# An antibody Fv against an Acetobacteraceae monooxygenase

The starting design was an antibody Fv that sat across a helix of a monooxygenase from Acetobacteraceae. All structures and outcomes described here were computed, not measured, with each effect judged from a predicted interface.

Target sequence: MADGPVVIFVDFANHDFSAERTEALKPMAEEIGRAPGFLWKIWTEDRQAGRAGGVYLFSSRALAETYVEAHRLRLAKRGVHEMVAEYRSINATLSAINHAPVGQLPSGQ

Starting design: VH: EVQLQQSGAELVKPGASVKLSCTASGFTRSDPYVHWVKQRPEQGLEWIGRIDTNDGYTKYDPKFQGKATITADTSSNSAYLQLSSLTSEDTAVYYCSRRRNDINSYYWGQGTLVTVSA VL: DIQMTQSPSSLSASLGGKVTITCKASQDIKQLLAWYQHKPGKGPRLLIHYADLLGPGIPSRFSGSGSGRDYSFSISNLEPEDIATYYCLQLYGNYTFGGGTKLEIK

A model of the two together, with the target as the first chain:
Amino acid sequence: MADGPVVIFVDFANHDFSAERTEALKPMAEEIGRAPGFLWKIWTEDRQAGRAGGVYLFSSRALAETYVEAHRLRLAKRGVHEMVAEYRSINATLSAINHAPVGQLPSGQ
Amino acid sequence: EVQLQQSGAELVKPGASVKLSCTASGFTRSDPYVHWVKQRPEQGLEWIGRIDTNDGYTKYDPKFQGKATITADTSSNSAYLQLSSLTSEDTAVYYCSRRRNDINSYYWGQGTLVTVSA
Amino acid sequence: DIQMTQSPSSLSASLGGKVTITCKASQDIKQLLAWYQHKPGKGPRLLIHYADLLGPGIPSRFSGSGSGRDYSFSISNLEPEDIATYYCLQLYGNYTFGGGTKLEIK
């Protein structure tokens, strides 16, 4: 099992899709960006199903696992009890053909 | 109804290997990890390791590196713990555990007693 | 690896009383800590998760607190069913149990 970059998919219940929620979440987005191993996140919403979440890239599986458990804690303290998290390794060869921003980030920066 | 069903008790000789099973039912889109825990009366509970049942990614406590091998079979909803080069120190009850699809619940199997005796 | 130091290793207390058990982590574990009850012949039972949240169906006489490296667990109004061994479990990275606390009720 490679310890290189990993994509995670997170999904949980959410019923507030207002601009006010987005504004209120900006400090959390900044905090998430400082998590060890964090590279990027796409914030996802499914208004019809009442779900929110994200697609993340982390520099290693171990760092992603630590983040996921911390995020579960954060949601549990807010009464959100259903958080799904899944991990996927990356086909770097195919991803590079489509210029995906995965596995190619400068390590010194 | 969520259940983790573990295989039956084992009586084995030193130096042998044993493979224990843990079969899940009633779990749906949830945390894919299955954990294994060793329990000895004098030593308490020890986390052995875990496996992501989706892709086979494992992690072990360093004390169990080389002793334990955790595998999974998604088609049968089962995870396995193999213990090698058995000694009397391996005599214990072994539990499997898995989180359901909510954040605050873990389910535990009934435990499997392994007895290592000459 | 994260070490968990659990104290005391054993306790004796009276019905209706209160006990407190502590765990200290070798590093900040960000409240990623659970408390479990274990009785012979049964799997461990989750009592408290994330330092201070009651597990499902767990009575409020069980409580937890703490942050950083220092965590506490209490049982008030002790009942005979509370005779068990209690463990903390850190969830930060790899998992590590504390050494356990045997509770007896006299």

Binder residues are marked HC (heavy chain) or LC (light chain) and numbered sequentially along each chain. Residues without a chain label belong to the target.

At one end of the helix, HC Asp52 and HC Asp55 formed salt bridges with Arg61, while HC Arg50 and HC Lys59 paired with Glu65. HC Tyr33 hydrogen-bonded to both target residues, and HC Tyr57 lay against Arg61 and Met1. Farther along, HC Arg99 paired with Glu69 and HC Asp31 with Arg72. The light chain covered the stretch from Thr66 to Lys77, mainly with leucines and tyrosines.

## HC aspartate 55 to glycine

Changing HC aspartate 55 to glycine was predicted to weaken binding greatly. The aspartate, in CDR-H2, had formed a salt bridge with Arg61, and the mutant could not be placed reliably on the target. Glycine removes the charge and loosens the backbone, and either may have contributed.

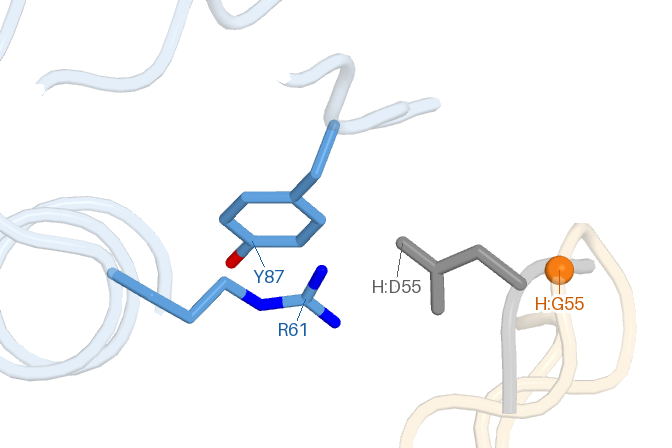
HC aspartate 55 (gray) to glycine (orange), with the target's Arg61 and Tyr87 in blue. Throughout, dashed lines are the polar contacts of just the one model drawn; the text goes by what most predictions agree on, which may be fewer bonds.

## HC tyrosine 57 to glutamate

With HC tyrosine 57 changed to glutamate, the modelled interaction became much weaker. This CDR-H2 ring had rested on Met1 and Arg61, whereas the mutant had no dependable pose. A carboxylate might in principle pair with Arg61, but it apparently could not substitute for a broad aromatic surface.

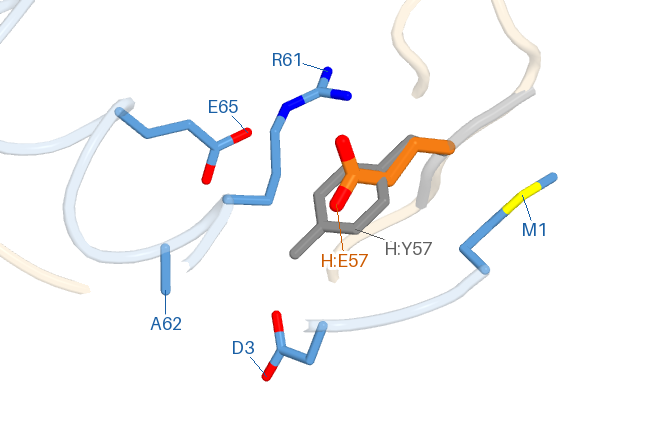
HC tyrosine 57 to glutamate, overlaid on the earlier pose, with Met1, Asp3, Arg61, Ala62 and Glu65.

## HC isoleucine 103 to valine

Shortening HC isoleucine 103 to valine left predicted binding about the same. Both side chains, in CDR-H3, only grazed His81, so the lost methyl group presumably mattered little in this setting. Neighbouring loop residues gained packing against Glu82, Met83 and Val84 without a net benefit, and the edit was not kept.

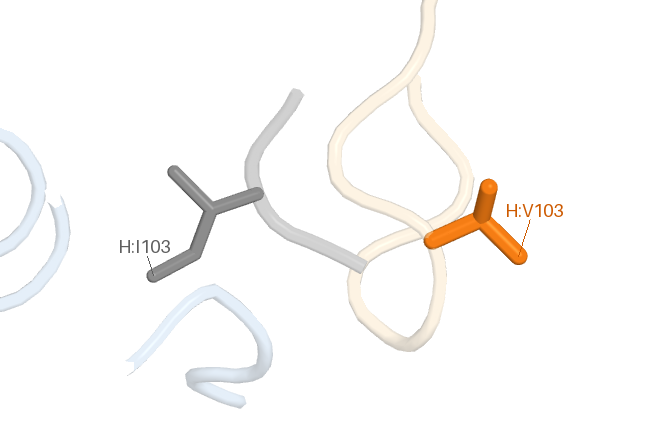
HC isoleucine 103 to valine, with the old binder overlaid on the new pose and no target residue near enough to show.

## LC leucine 32 to phenylalanine

The edit of LC leucine 32 to phenylalanine sharply weakened the modelled interaction. The new ring in CDR-L1 met the same residues as the leucine: Glu69, Ala70 and Leu73. Elsewhere, Glu65 lost its packing with HC Tyr33 and its salt bridge with HC Lys59, and LC Tyr92 came off Thr66, although HC Asn101 reached Val84. The extra bulk may have shifted the Fv on the helix.

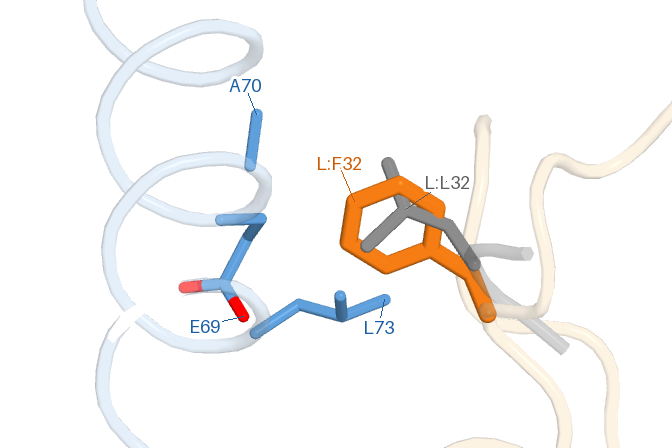
LC leucine 32 to phenylalanine, beside Glu69, Ala70 and Leu73.

## HC tyrosine 33 to tryptophan

Predicted binding fell steeply when HC tyrosine 33 was changed to tryptophan. From CDR-H1, the tyrosine had hydrogen-bonded to Arg61 and Glu65 and packed against Glu65 and Tyr87. Tryptophan still touched the charged pair but lost the hydrogen bonds and the Tyr87 contact. The site seemed to favor a hydroxyl, which can both donate and accept a hydrogen bond. The starting design remained the best design so far.

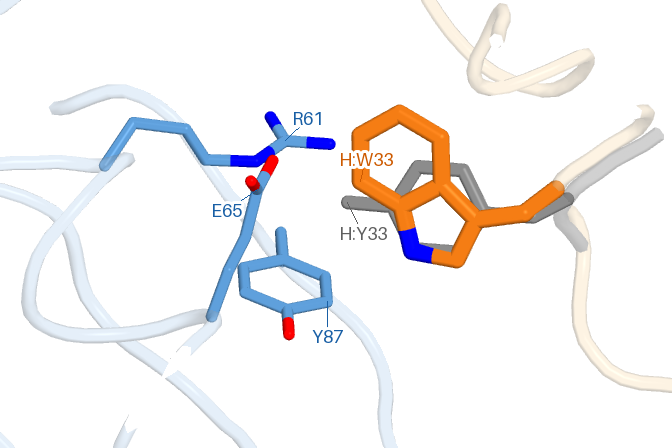
HC tyrosine 33 to tryptophan, with Arg61, Glu65 and Tyr87.

## HC asparagine 101 to tryptophan, HC isoleucine 103 to lysine and LC glutamine 31 to glycine

A mutant combining HC asparagine 101 to tryptophan, HC isoleucine 103 to lysine and LC glutamine 31 to glycine was predicted to bind more strongly, and it became the best design so far.

Where the asparagine had only brushed His81, Glu82 and Met83, HC Trp101 packed against Glu82 and Val84. HC Lys103 made no lasting contact, and LC Gly31 kept a faint touch on Leu73 while losing one on Lys77. Among other shifts, HC Arg29 gained a salt bridge to Glu82 and HC Lys59 lost its bridge to Glu65. The large indole was a plausible source of the gain, but this mutant could not separate the edits. All three were carried forward.

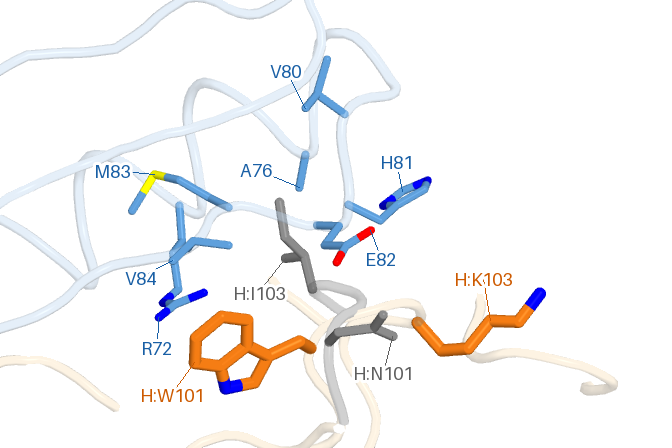
HC asparagine 101 to tryptophan and HC isoleucine 103 to lysine, with Arg72, Ala76 and Val80 through Val84.

## HC aspartate 31 to serine

Changing HC aspartate 31 to serine weakened the modelled interaction. The CDR-H1 aspartate had formed a salt bridge with Arg72, while the short, neutral serine found no stable partner. HC Asn104 also lost its packing on His81. The missing charge pair was the likeliest cause, and the aspartate stayed.

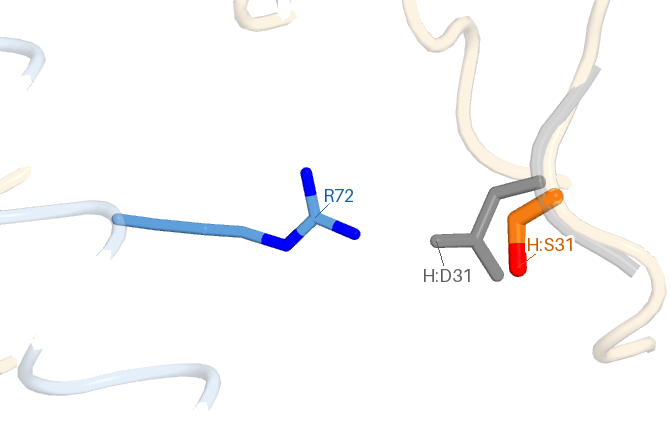
HC aspartate 31 to serine, near Arg72.

## LC tyrosine 50 to glutamate

The edit of LC tyrosine 50 to glutamate was predicted to weaken binding severely. This CDR-L2 residue had lain across Glu69, Arg72, Leu73 and Ala76, with a hydrogen bond to Glu69 and a backbone hydrogen bond to Lys77. The mutant's placement was uncertain. Glutamate probably gave up much of that packing while bringing a negative charge close to Glu69.

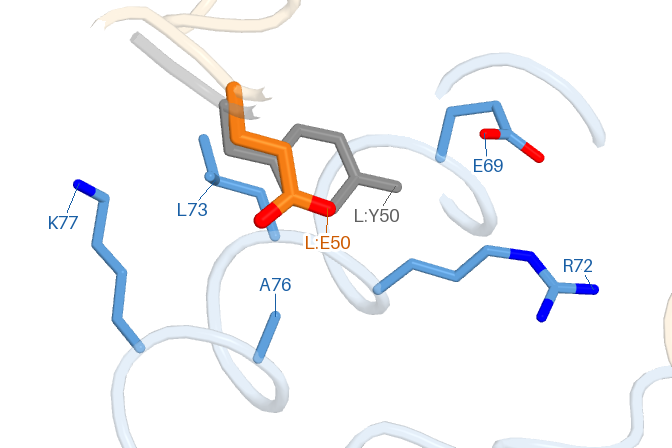
LC tyrosine 50 to glutamate, with Glu69, Arg72, Leu73, Ala76 and Lys77.

## HC asparagine 104 to phenylalanine

Taking HC asparagine 104 to phenylalanine made no appreciable difference to predicted binding. The ring kept this CDR-H3 position against His81 and reached Ala76 as well, but HC Trp101 lost contact with Val84. Gain and loss may have cancelled, and the asparagine was retained.

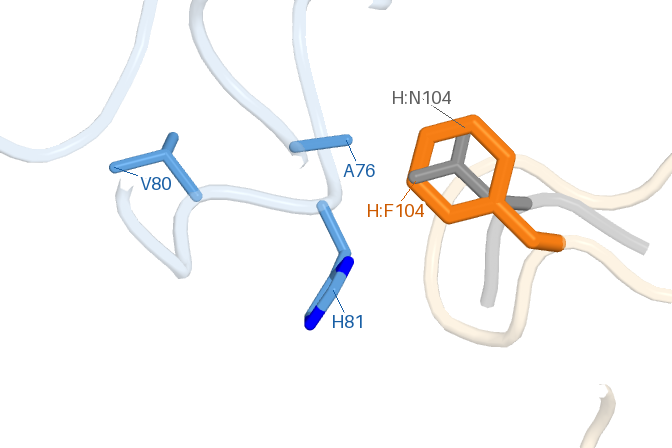
HC asparagine 104 to phenylalanine, beside Ala76, Val80 and His81.

## LC tyrosine 92 to leucine

The modelled interaction held roughly steady when LC tyrosine 92 was changed to leucine. The CDR-L3 tyrosine had packed against Thr66, which leucine scarcely reached. The salt bridge from HC Arg29 to Glu82 and the contact of LC Leu32 with Ala70 also disappeared. Close packing on Thr66 therefore seemed dispensable, though the edit was not adopted.

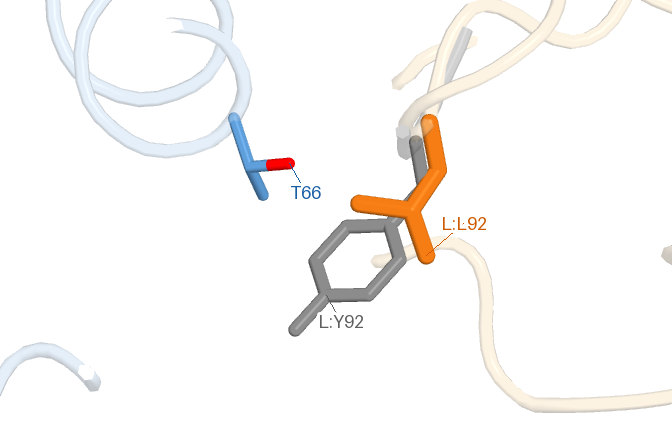
LC tyrosine 92 to leucine, near Thr66.

## HC tyrosine 57 to glutamine

Changing HC tyrosine 57 to glutamine made predicted binding much weaker. In the best design so far, the ring lay against Arg61 and Glu65, and glutamine kept only the Arg61 contact. HC Lys59 regained its bridge to Glu65, but HC Arg50 came close to the like-charged Arg61. As this replacement was neutral, the result suggested that losing the ring was costly in itself.

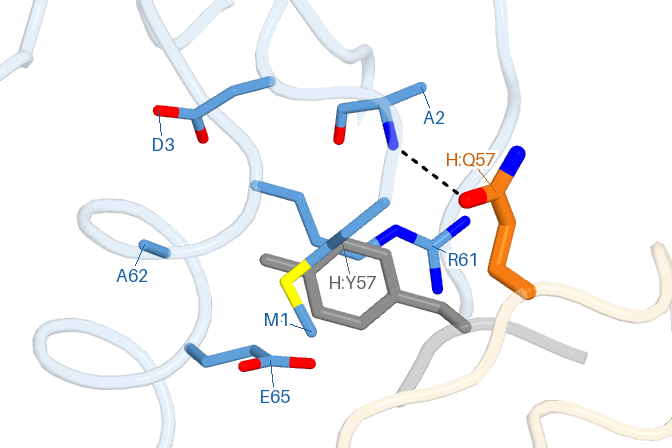
HC tyrosine 57 to glutamine, with Met1 through Asp3, Arg61, Ala62 and Glu65.

## HC tyrosine 57 to lysine

With HC tyrosine 57 changed to lysine, the modelled interaction was far weaker. No trustworthy pose emerged to show what replaced the packing on Arg61 and Glu65. Repulsion from Arg61 was possible, but acidic, neutral and basic replacements had all fared badly, making the missing aromatic surface the simpler explanation.

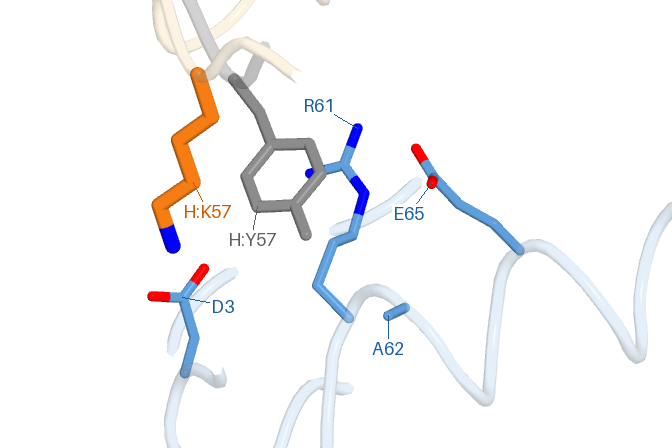
HC tyrosine 57 to lysine, overlaid on the earlier pose, with Asp3, Arg61, Ala62 and Glu65.

## HC lysine 103 to isoleucine

Returning HC lysine 103 to isoleucine was predicted to strengthen binding, and this mutant became the best design so far. Unlike the unengaged lysine, isoleucine packed against Arg72 and His81 and made a backbone-to-backbone hydrogen bond with His81. HC Trp101 also reached Ala85, although some contacts elsewhere were lost, including the bridge from HC Arg29 to Glu82.

The same isoleucine had hardly met the target in the starting design, so the retained edits may have helped seat the loop. The earlier gain could now be attributed to HC Trp101, LC Gly31 or both.

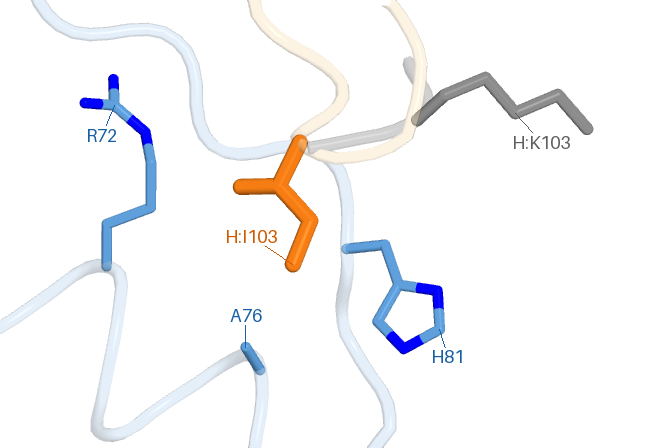
HC lysine 103 to isoleucine, with Arg72, Ala76 and His81.

## LC glycine 31 to proline

The edit of LC glycine 31 to proline left the modelled interaction essentially unchanged. Proline brought this CDR-L1 position into firmer contact with Leu73, but Glu69 lost packing from LC Leu91 and a hydrogen bond from LC Tyr95. These effects may have offset each other, and glycine stayed.

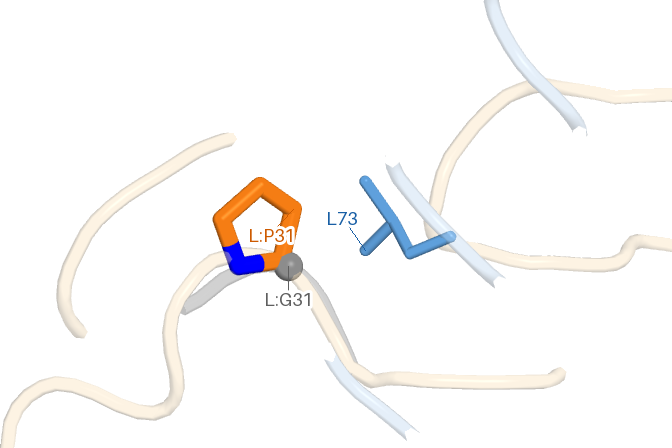
LC glycine 31 to proline, beside Leu73.

## HC tyrosine 57 to tryptophan

When HC tyrosine 57 was changed to tryptophan, the modelled interaction grew stronger, and the edit was carried forward. The indole kept the contact with Arg61 and exchanged Glu65 for Met1, Ala2 and Asp3 at the target's N terminus. Elsewhere, HC Asp102 settled against His81, near the like-charged Glu82. Aromatic faces pack well against arginine, and a larger ring apparently preserved that role while covering more of the target.

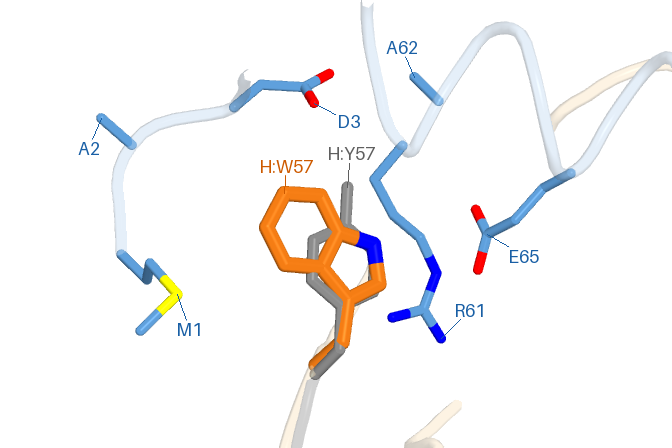
HC tyrosine 57 to tryptophan, with Met1 through Asp3, Arg61, Ala62 and Glu65.

## LC tyrosine 92 to asparagine

Changing LC tyrosine 92 to asparagine was predicted to weaken binding greatly. Asparagine only skimmed Thr66, but so had the tolerated leucine. HC Asp102 moved away from His81 and Glu82, and HC Arg99 gained a salt bridge to Glu69. These contacts did not explain so large a loss, although the position may favor a sizeable hydrophobic side chain.

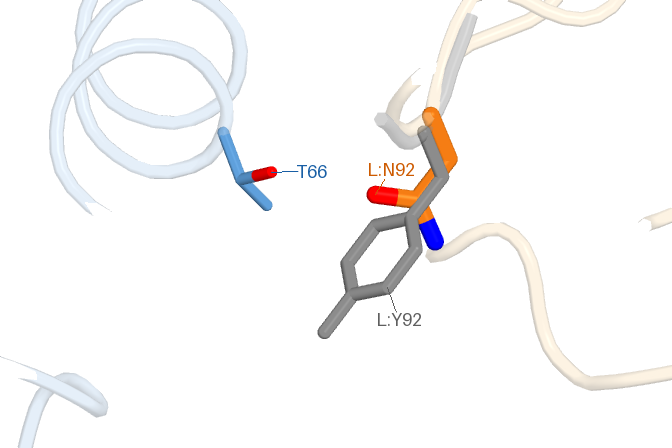
LC tyrosine 92 to asparagine, near Thr66.

## The final design

The best design overall differed from the start by HC tyrosine 57 to tryptophan, HC asparagine 101 to tryptophan and LC glutamine 31 to glycine. It had a confidently modelled interface and was predicted to bind far more strongly than the starting design.

Final design: VH: EVQLQQSGAELVKPGASVKLSCTASGFTRSDPYVHWVKQRPEQGLEWIGRIDTNDGWTKYDPKFQGKATITADTSSNSAYLQLSSLTSEDTAVYYCSRRRWDINSYYWGQGTLVTVSA VL: DIQMTQSPSSLSASLGGKVTITCKASQDIKGLLAWYQHKPGKGPRLLIHYADLLGPGIPSRFSGSGSGRDYSFSISNLEPEDIATYYCLQLYGNYTFGGGTKLEIK

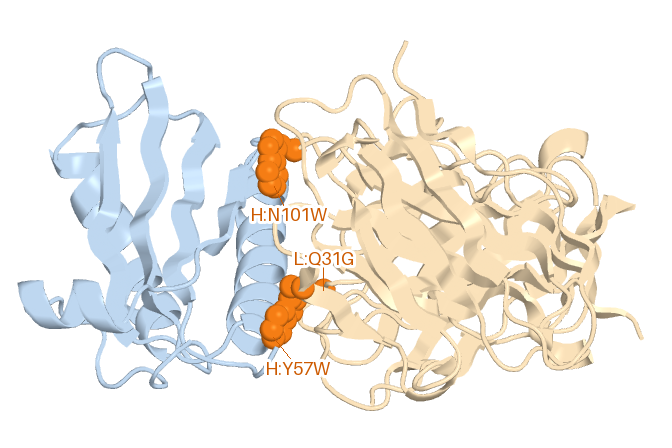
The final complex, with the target in pale blue, the binder in pale orange and the side chains that differ from the start as orange spheres.

## What the target wants from a binder

Around Arg61 and Glu65, the predictions favored a combination of charge pairing and aromatic packing: aspartate at HC 55, a hydrogen-bonding tyrosine at HC 33 and a large ring at HC 57, where tryptophan did best. Along the helix, they favored tyrosine at LC 50, leucine at LC 32 and either tyrosine or leucine at LC 92. Aspartate was preferred to serine at HC 31, although its bridge to Arg72 was not evident in the final complex.

Toward His81 through Ala85, the favored arrangement paired a hydrophobic isoleucine at HC 103 with tryptophan at HC 101, whose benefit was never separated from that of LC Gly31. Extra packing at HC 104 or LC 31 brought no clear gain.

The predictions argued against removing the acids facing Arg61 and Arg72, putting lysine at HC 103, or replacing the rings at HC 57, LC 50 and LC 92 with polar or charged side chains. They also warned against adding bulk indiscriminately: a larger side chain helped at HC 57, where it reached new target surface, but was costly at HC 33 and LC 32, where it did not.